# Reading an antibody interface on ribosome hibernation promoting factor

The surface covered by this antibody Fv is a largely helical face of ribosome hibernation promoting factor from Planctomycetota. It is rich in charged side chains, with tyrosines set among them. VH lies mainly along a helix early in the target's sequence, and VL mainly along a later one. All structures and binding outcomes here are computational predictions, and none has been measured.

Target sequence: MEVTVSGKHIEVTEAIREYASEKAKRAARYFNGVTSMDVIIDKTDSHTYGCELIAHINGHDNFVATGAHDDLYACIDETSSKIERQIHDHKEKIKNHKHH

Starting design: VH: EVQLVESGGGLVQPGGSLRLSCSASGFTFSEYWMHWVRQVPGKGLVWISFTLSKGSYSAYADSVRGRFIISRDNAKNTLYLEMNNLRGEDTAVYYCARDEDGFDDWGQGTLVTVSS VL: DIQLTQSPDSLAVSLGERATINCKSSQSLGGGSDGLADLNWYQQRPGQPPRLLIHWGSTRASGVPDRFSGSGFGTDFTLTITSLQAEDVAIYYCQQTLRIPTTFGQGTKLEIK

Folding the sequences together gives this model.
Amino acid sequence: MEVTVSGKHIEVTEAIREYASEKAKRAARYFNGVTSMDVIIDKTDSHTYGCELIAHINGHDNFVATGAHDDLYACIDETSSKIERQIHDHKEKIKNHKHH
Amino acid sequence: EVQLVESGGGLVQPGGSLRLSCSASGFTFSEYWMHWVRQVPGKGLVWISFTLSKGSYSAYADSVRGRFIISRDNAKNTLYLEMNNLRGEDTAVYYCARDEDGFDDWGQGTLVTVSS
Amino acid sequence: DIQLTQSPDSLAVSLGERATINCKSSQSLGGGSDGLADLNWYQQRPGQPPRLLIHWGSTRASGVPDRFSGSGFGTDFTLTITSLQAEDVAIYYCQQTLRIPTTFGQGTKLEIK
């Protein structure tokens, strides 16, 4: 799975890229249908970071999770957890064909 | 086949320094985040620090920030913890752990005793 | 920091019976279905390092027998051990992975009755 990390109003350092990429990969680890992930990091004001994760799903609309936090690494953590839940819920819907 | 071996523990006086090593084998060390976790004998687990796969970012528990330095040498497959200004409350078994979506492999630990 | 409180502090269970260990978090760790939460479980046998049992609230780590299961969401989580065996005598820890610093519960000691 390919992960792309980009920044708005913030430089994406090697550390930020590695952390965000690994968190995104972990969020998609248990579902093969995620083809790629975009991570967009922003410093939205002097006290707030924003994070957006976009999961590209084979044969489905993208999932999008957003987060905001005063700590960038915490922002990435919380947003990654949100996207994982969407991916997991989708995987469970595919498995649960009895409710069709 | 994954192996982690801590070394460098021992008896040290308050205010002293000690450097722990964690030797890794059986996996591509340079691809993993690595952590230090300590445990006072008879007590619970307390996370101390971690570092990214290239050492480009590290974080610390408040209790050790400014006194402990985590580092790694990927050419030697070794993780380090430099401990300065040691205190009695730093007495513990120190573990290194590999982070693979959880701490999936741990060393056997090395005992650090801080005593006058 | 996110605090985790386990209950009970210790329990004794007969061989072949079920053991239940609870972990309560000071903040939501996510999930909301099937235990996909930022919560892990570890086993520590006497004189040994911890061993990862469960990650993501309910996913067993490699090599962990299926008598171990994790469940729960939000702030309330459970480790269940069915068909208890002598080698299951250990201290069990939950861990939150939502935020740095990652934190552990105080531990639950499991003994054979």
């Amino acid at each position: 799975m390919e992960v792309t990390v980009s920044g708005k109003h913030i430089e994406v350092t090697e550390a930020i890229r590695e952390y965000a990429s690994e968190k995104a990969k972990r969020a998609a680890r248990y579902f093969n249908g995620v083809t790629s992930m975009d991570v967009i990091i922003d410093k939205t004001d002097s006290h707030t970071y924003g994070c957006e994760l976009i999961a590209h799903i084979n044969g489905h609309d993208n999932f999008v999770a957003t987060g905001a936090h005063d700590d960038l690494y915490a922002c990435i953590d919380e947003t990654s957890s949100k996207i994982e839940r969407q991916i997991h819920d989708h995987k469970e819907k595919i498995k649960n064909h009895k409710h069709h | 086949e994954v192996q982690l071996v801590e070394s460098g523990g021992g008896l040290v006086q308050p205010g002293g320094s000690l450097r722990l090593s964690c030797s890794a084998s059986g996996f591509t060390f340079s691809e993993y985040w690595m952590h230090w976790v300590r445990q006072v004998p008879g007590k619970g687990l307390v996370w101390i620090s971690f570092t990214l796969s290239k050492g480009s970012y590290s974080a610390y528990a408040d209790s050790v920030r400014g006194r402990f330095i985590i580092s790694r040498d990927n050419a030697k497959n070794t993780l380090y913890l430099e401990m300065n200004n040691l205190r009695g409350e730093d007495t513990a078994v120190y573990y290194c752990a590999r982070d693979e979506d959880g701490f999936d492999d741990w060393g056997q630990g090395t005992l650090v005793t801080v005593s006058s | 920091d996110i605090q985790l409180t386990q209950s009970p502090d210790s329990l004794a269970v007969s061989l072949g019976e079920r053991a239940t260990i609870n972990c309560k978090s000071s903040q939501s760790l996510g999930g909301g279905s099937d235990g996909l939460a930022d919560l892990n479980w570890y086993q520590q046998r006497p004189g040994q390092p911890p061993r990862l049992l469960i990650h993501w609230g309910s996913t067993r780590a490699s090599g962990v027998p299926d008598r171990f299961s994790g469940s729960g969401f939000g702030t309330d989580f459970t480790l269940t051990i069915t068909s208890l065996q002598a080698e299951d005598v250990a201290i069990y820890y939950c861990q939150q992975t939502l935020r740095i610093p990652t934190t552990f519960g105080q531990g639950t000691k499991l003994e054979i009755k």

Residues are numbered sequentially along each chain, without an antibody numbering scheme. Binder residues carry VH or VL, and unprefixed residues belong to the target. Each step edits the baseline, meaning the best design so far.

## CDR-H2 and the light-chain loops

Step 1, VH K54H + VL T97Q, is predicted to be much weaker than the starting design and is dropped. VH Lys54 only grazes Glu14 and Glu18, and histidine grazes Glu14 alone. VL Gln97 brushes Lys23, as threonine does, and also Arg26. The pose shifts, separating VH Leu52 from Tyr19, VH Glu100 from Arg29 and VH Asp101 from Arg26, so the cost may be indirect.

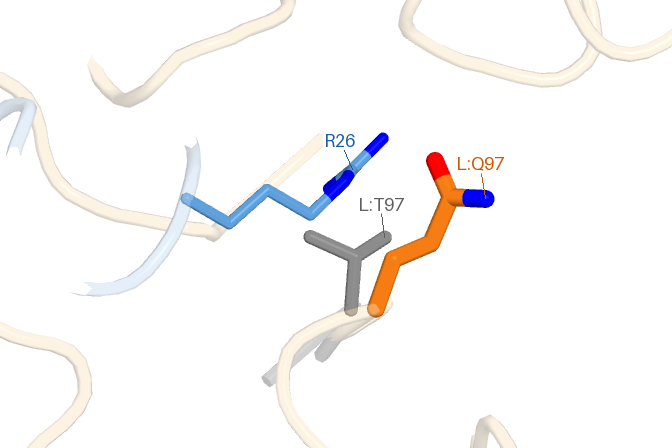
VL T97Q near Arg26, with the old binder laid onto the new pose; close-ups show the old side chain gray, the new one orange and target residues blue. The close-ups each come from a single predicted structure, whose polar contacts are dashed; the discussion ignores those that don't recur across predictions.

In step 2, adding VL D34E + L36I + D38K should make binding tighter, and all three edits enter the baseline. In CDR-L1, VL Lys38 trades aspartate's hydrogen bond to Ser81 for a salt bridge with Glu84, plausibly a better match for an acidic neighbour. VL Glu34 gains a backbone hydrogen bond with Arg85, and VL Ile36 adds Tyr30 to leucine's packing against Glu84 and His88. Across the interface, VH Trp33 moves its hydrogen bond from Glu18 to Glu22. No single edit can take the credit.

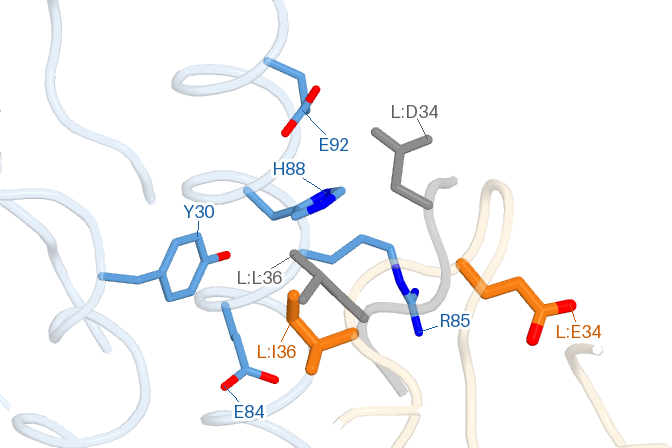
VL L36I and D34E with Tyr30, Glu84, Arg85 and His88.

The step 3 sequence, containing VH L52H + D101W + VL G35Q, binds far more loosely in the model and is set aside. VH Leu52 rests against Glu18, Tyr19 and Glu22, whereas the more polar histidine keeps only Glu18. VH Trp101 lies against Arg29 but cannot form aspartate's salt bridge. VL Gln35 reaches Ser81 and Lys82, apparently without compensating. VH Ser53 and Ser56 also lose contacts, so a loosened CDR-H2 is one plausible cause.

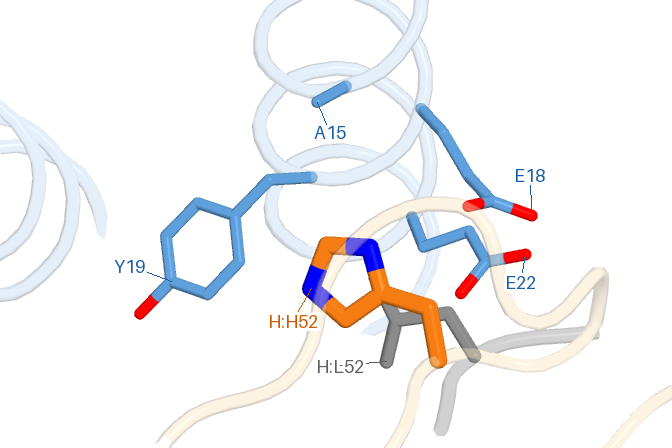
VH L52H with Ala15, Glu18, Tyr19 and Glu22.

Step 4, VH S53A + K54G + VL I36L, is computed to be weaker than the baseline, which stands. Lacking a hydroxyl, VH Ala53 loses serine's hydrogen bond to Glu22, and the backbone bond with Glu18 goes too. VH Gly54 keeps its backbone bond with Glu18 but has no side chain to pack there. VL Leu36 retains only His88. Any of these losses could contribute.

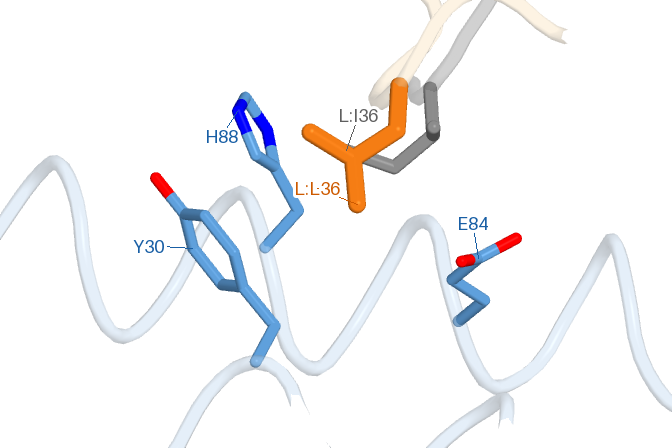
VL I36L with Tyr30, Glu84 and His88.

## The CDR3 loops and the early helix

In step 5, adding VH F103P + VL I100S + T102A is expected to tighten binding, and the set is carried forward. VL Ile100 gives up its packing against Tyr19, and the other two positions have no lasting target contact before or after. The gains appear in CDR-H3: VH Glu100 forms backbone hydrogen bonds with Arg26 and Arg29, and VH Asp101 bonds to Tyr30. Proline's restricted backbone or the smaller VL side chains may help this loop settle.

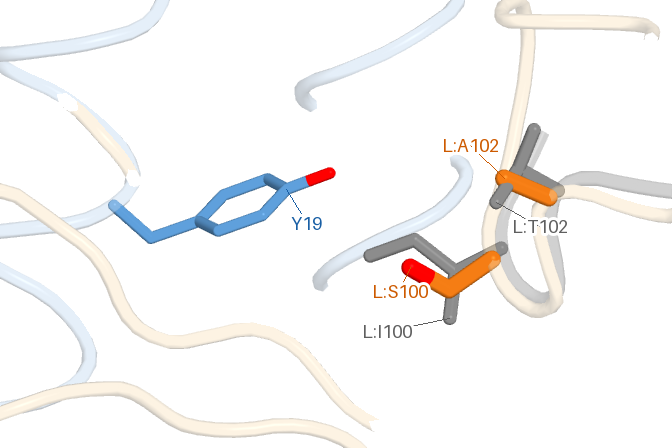
VL I100S and T102A, shown with Tyr19.

With VH W33M + S53A + VL I36L, the step 6 sequence is predicted to bind far more loosely and is discarded. In CDR-H1, VH Trp33 hydrogen-bonds to Glu22 and lies against both Glu22 and Arg26. Methionine has neither the broad ring nor its NH donor, and merely skims Arg26. VH Ala53 also gives up Glu22, while VL Leu36 leaves Glu84. Depriving Glu22 of these donors probably contributes.

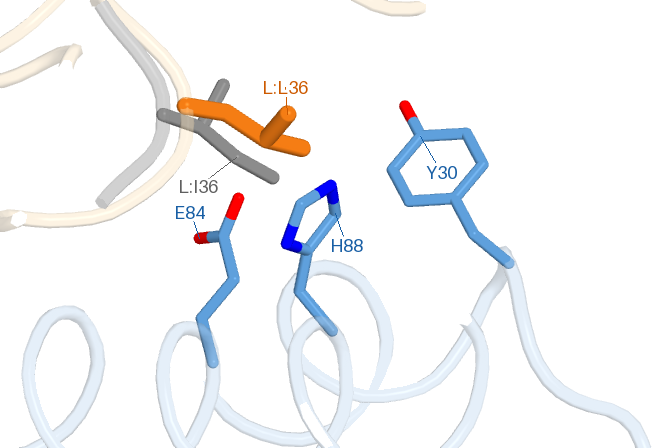
VL I36L beside Tyr30, Glu84 and His88.

Step 7, VH G55K + D99W + VL I36Q, is modelled as much weaker, so the baseline stays. VH Lys55 loses glycine's backbone hydrogen bond with Glu18, perhaps because the turn needs glycine's flexibility. VH Trp99 removes the negative charge that pairs with Arg26 and scarcely meets that residue. VL Gln36 gains backbone hydrogen bonding with Ser81 and sits against Glu84 and Arg85, which does not rescue the set.

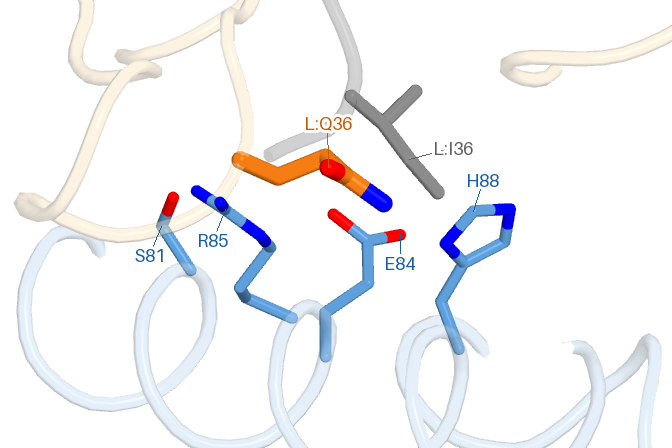
VL I36Q with Ser81, Glu84, Arg85 and His88.

In step 8, adding VH S53Y + Y57F + VL S33W is expected to weaken binding greatly, and the edits are dropped. The bulky VH Tyr53 leans on Glu22 and Arg26 and has a backbone bond with Glu22, but loses serine's link to Glu18. VH Phe57 keeps Tyr19 and Tyr73 while losing Ala15 and Glu18. VL Trp33, like serine, only grazes Arg85. A poorer fit around Glu18 is a reasonable reading.

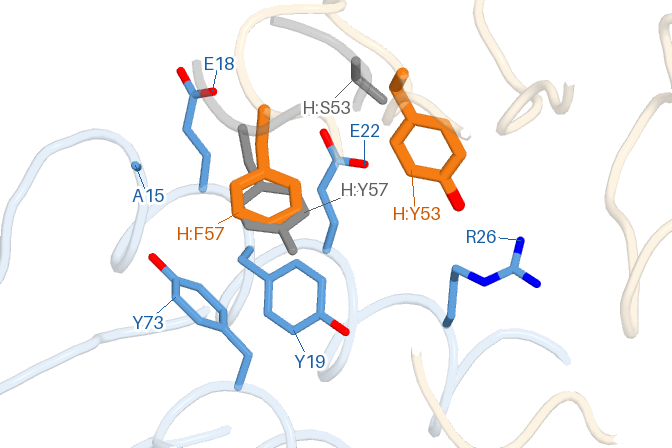
VH Y57F and S53Y with Ala15, Glu18, Tyr19, Glu22, Arg26 and Tyr73.

## Around the target's arginines

The step 9 sequence, containing VL G32L + S33L, binds with about the same predicted tightness, and the baseline is retained. VL Leu32 preserves glycine's backbone hydrogen bond with Arg85, and VL Leu33 adds one. Neither hydrophobic side chain finds packing on the target, which may be why the extra bulk matters little.

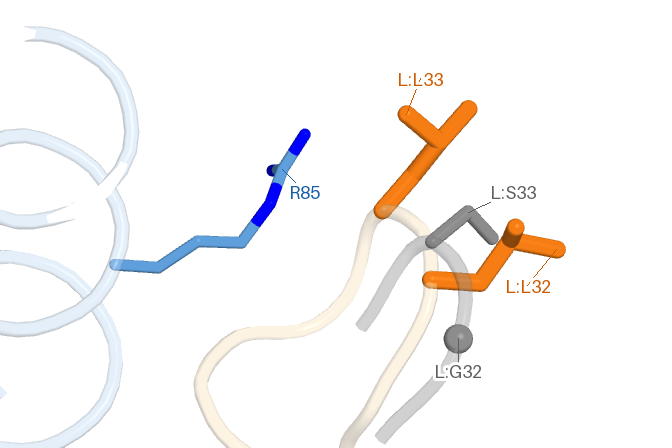
VL G32L and S33L with Arg85.

Step 10, VH D99N + D101P, is computed to be much weaker than the baseline and is not kept. VH Asn99 has roughly aspartate's shape without its charge, and loses the salt bridge and backbone bond with Arg26. VH Pro101 loses the bridge with Arg29 and the hydrogen bond to Tyr30. VH Glu100 switches from backbone bonds to salt bridges with both arginines, but one acid may be too little for this basic patch.

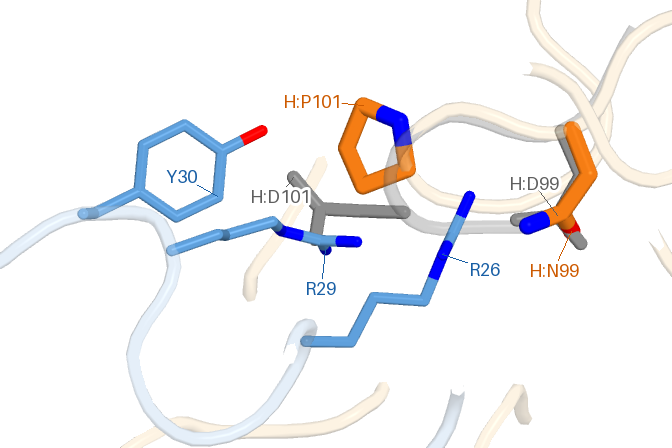
VH D99N and D101P with Arg26, Arg29 and Tyr30.

## The acidic patches and their neighbours

In step 11, adding VL A37S + R99H is predicted to tighten binding, and this becomes the baseline. In CDR-L3, VL Arg99 forms salt bridges with Asp77 and Glu78. Histidine instead hydrogen-bonds to both and nestles against them and Ala74, suggesting that a compact polar ring suits this spot better than a long cation. VL position 37 has no persistent target contact either way, but its neighbour VL Ile36 gains a backbone bond with Ser81 and leaves His88, so the serine may act indirectly.

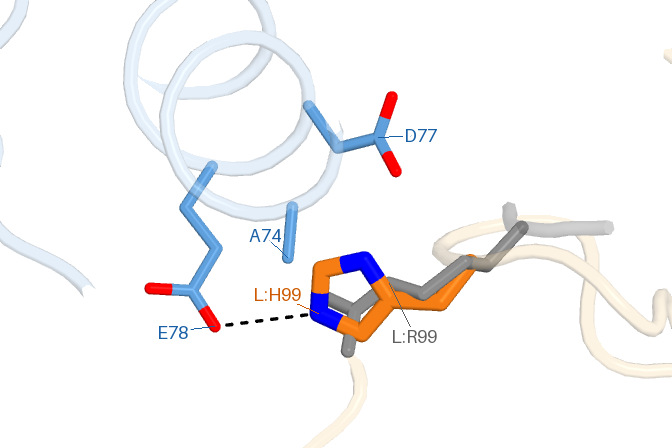
VL R99H with Ala74, Asp77 and Glu78.

Carrying VH S56K + E100D + VL W56L, the step 12 sequence binds about as tightly as the baseline in the model and is not adopted. VH Lys56 turns serine's hydrogen bond with Glu14 into a salt bridge. The shorter VH Asp100 loses the backbone bonds with Arg26 and Arg29, and VL Leu56 gives up tryptophan's packing against Tyr30, Glu84 and His88. Gain and loss may cancel, or these contacts may each matter little.

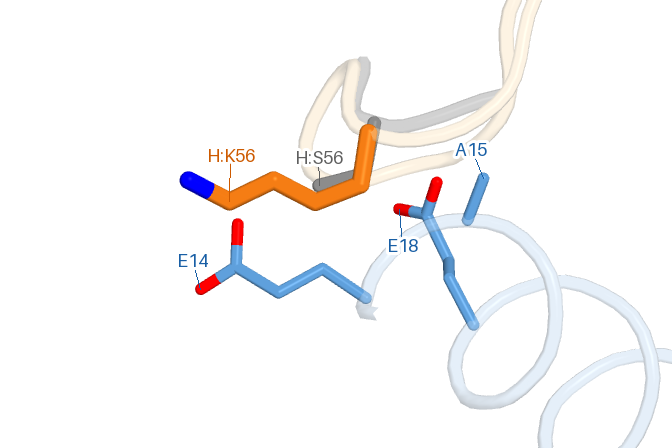
VH S56K with Glu14, Ala15 and Glu18.

Step 13, VH W33D + VL W56F + S100R, is predicted to be much weaker and is discarded. The binder cannot be placed reliably, so there are no new contacts to interpret. In the baseline, VH Trp33 covers Glu22, Lys23 and Arg26. Aspartate would remove that cover and put a negative charge beside Glu22, a plausible cause that cannot be separated from the VL edits.

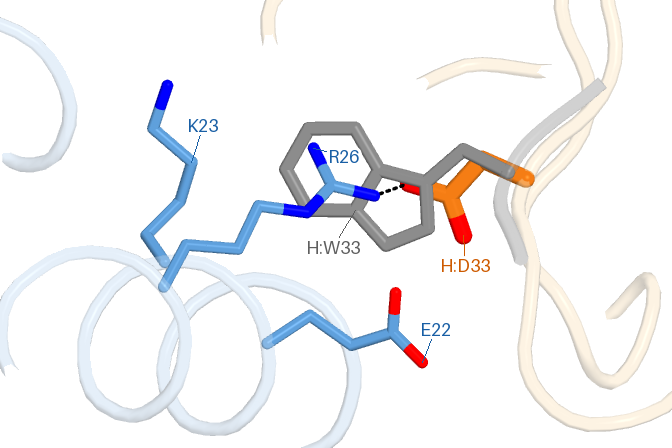
VH W33D, shown with Glu22, Lys23 and Arg26.

In step 14, adding VL I36L + K38D + H99Y is expected to make binding far weaker, leaving the baseline in place. VL Asp38 exchanges lysine's bridge with Glu84 for one with Arg85 and a hydrogen bond to Ser81. VL Leu36 shifts its packing to His88, and VL Tyr99 keeps Ala74 and Glu78 but loses Asp77. Far away, VH residues 53 to 55 lose their backbone bonds with Glu18, suggesting that VL edits can alter how VH sits.

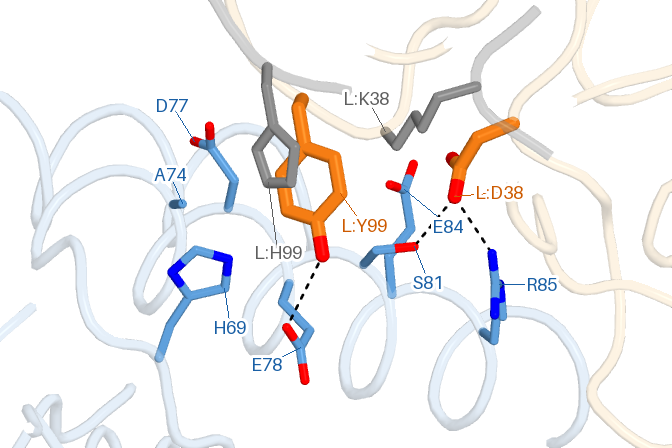
VL H99Y and K38D with Ala74, Asp77, Glu78, Ser81, Glu84 and Arg85.

## Charged side chains in CDR-H3 and CDR-L3

The step 15 sequence, containing VH D99E + D101W + VL G31E, binds with roughly unchanged predicted tightness, and the baseline holds. VH Glu99 only brushes Arg26, and VH Trp101 replaces the Arg29 bridge with packing. VL Glu31 finds no stable partner, though VL Glu34 gains a bridge with Lys82. That gain, and removing VH Asp101 from beside the like-charged Glu84, may offset the losses. These CDR-H3 bridges thus appear dispensable here, and VH D101W need not explain step 3.

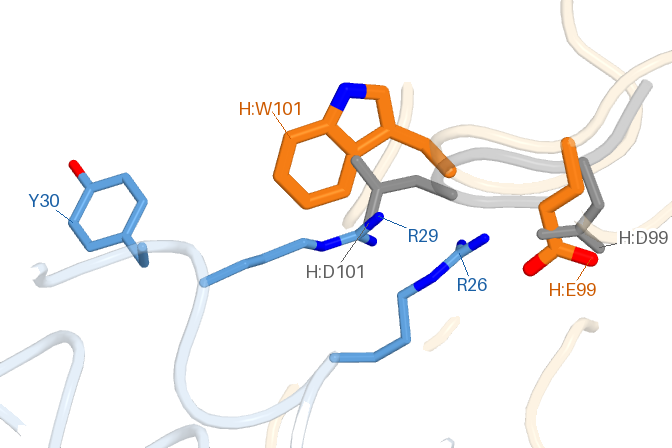
VH D99E and D101W with Arg26, Arg29 and Tyr30.

Step 16, VL L98M + H99K, is modelled as weaker than the baseline and is dropped. VL Met98 loses leucine's packing against Asp77, and VL Lys99 holds none of histidine's contacts with Ala74, Asp77 and Glu78. As with arginine earlier, a complementary charge seems to be no substitute for a close fit.

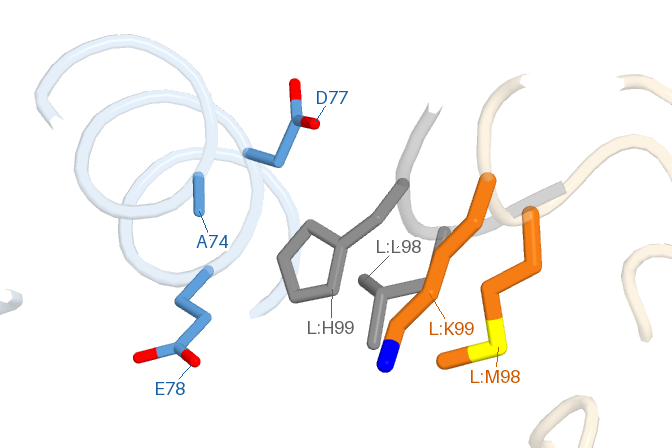
VL L98M and H99K with Ala74, Asp77 and Glu78.

## The interface as a whole

The best design is the baseline from step 11, predicted to bind much more tightly than the start, with a confidently modelled interface. It carries VH F103P and VL D34E + L36I + A37S + D38K + R99H + I100S + T102A.

Final design: VH: EVQLVESGGGLVQPGGSLRLSCSASGFTFSEYWMHWVRQVPGKGLVWISFTLSKGSYSAYADSVRGRFIISRDNAKNTLYLEMNNLRGEDTAVYYCARDEDGPDDWGQGTLVTVSS VL: DIQLTQSPDSLAVSLGERATINCKSSQSLGGGSEGISKLNWYQQRPGQPPRLLIHWGSTRASGVPDRFSGSGFGTDFTLTITSLQAEDVAIYYCQQTLHSPATFGQGTKLEIK

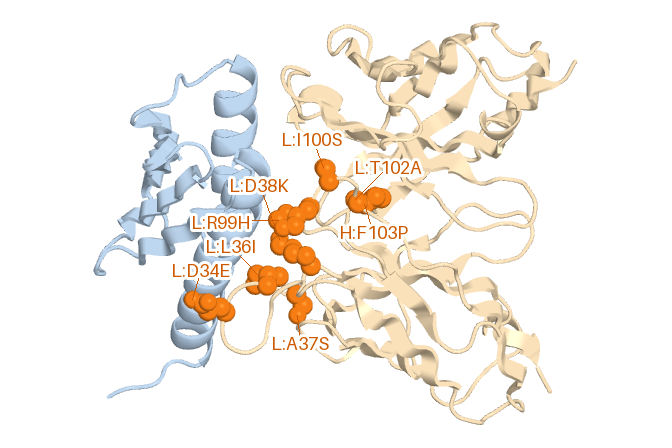
The whole final complex, with the target pale blue, the binder pale orange and side chains that differ from the start as orange spheres.

Because the edits come in groups, preferences at single positions are inferences. Along the early helix, the predictions favor a broad aromatic donor, VH Trp33, over Glu22 and Arg26. They also favor a CDR-H2 that wraps Glu18, with hydrophobic VH Leu52, small polar Ser53, flexible Gly55 and aromatic Tyr57. Facing Arg26 and Arg29, they favor an acidic CDR-H3, particularly at VH position 99, although individual salt bridges can be traded.

Along the later helix, they favor branched VL Ile36 and positive VL Lys38 at Glu84, and the compact ring of VL His99 against Ala74, Asp77 and Glu78. They disfavor sets that replace VH Trp33, remove the acid at VH 99, disturb CDR-H2 around Glu18, return VL 36 to leucine, or put lysine or tyrosine at VL 99.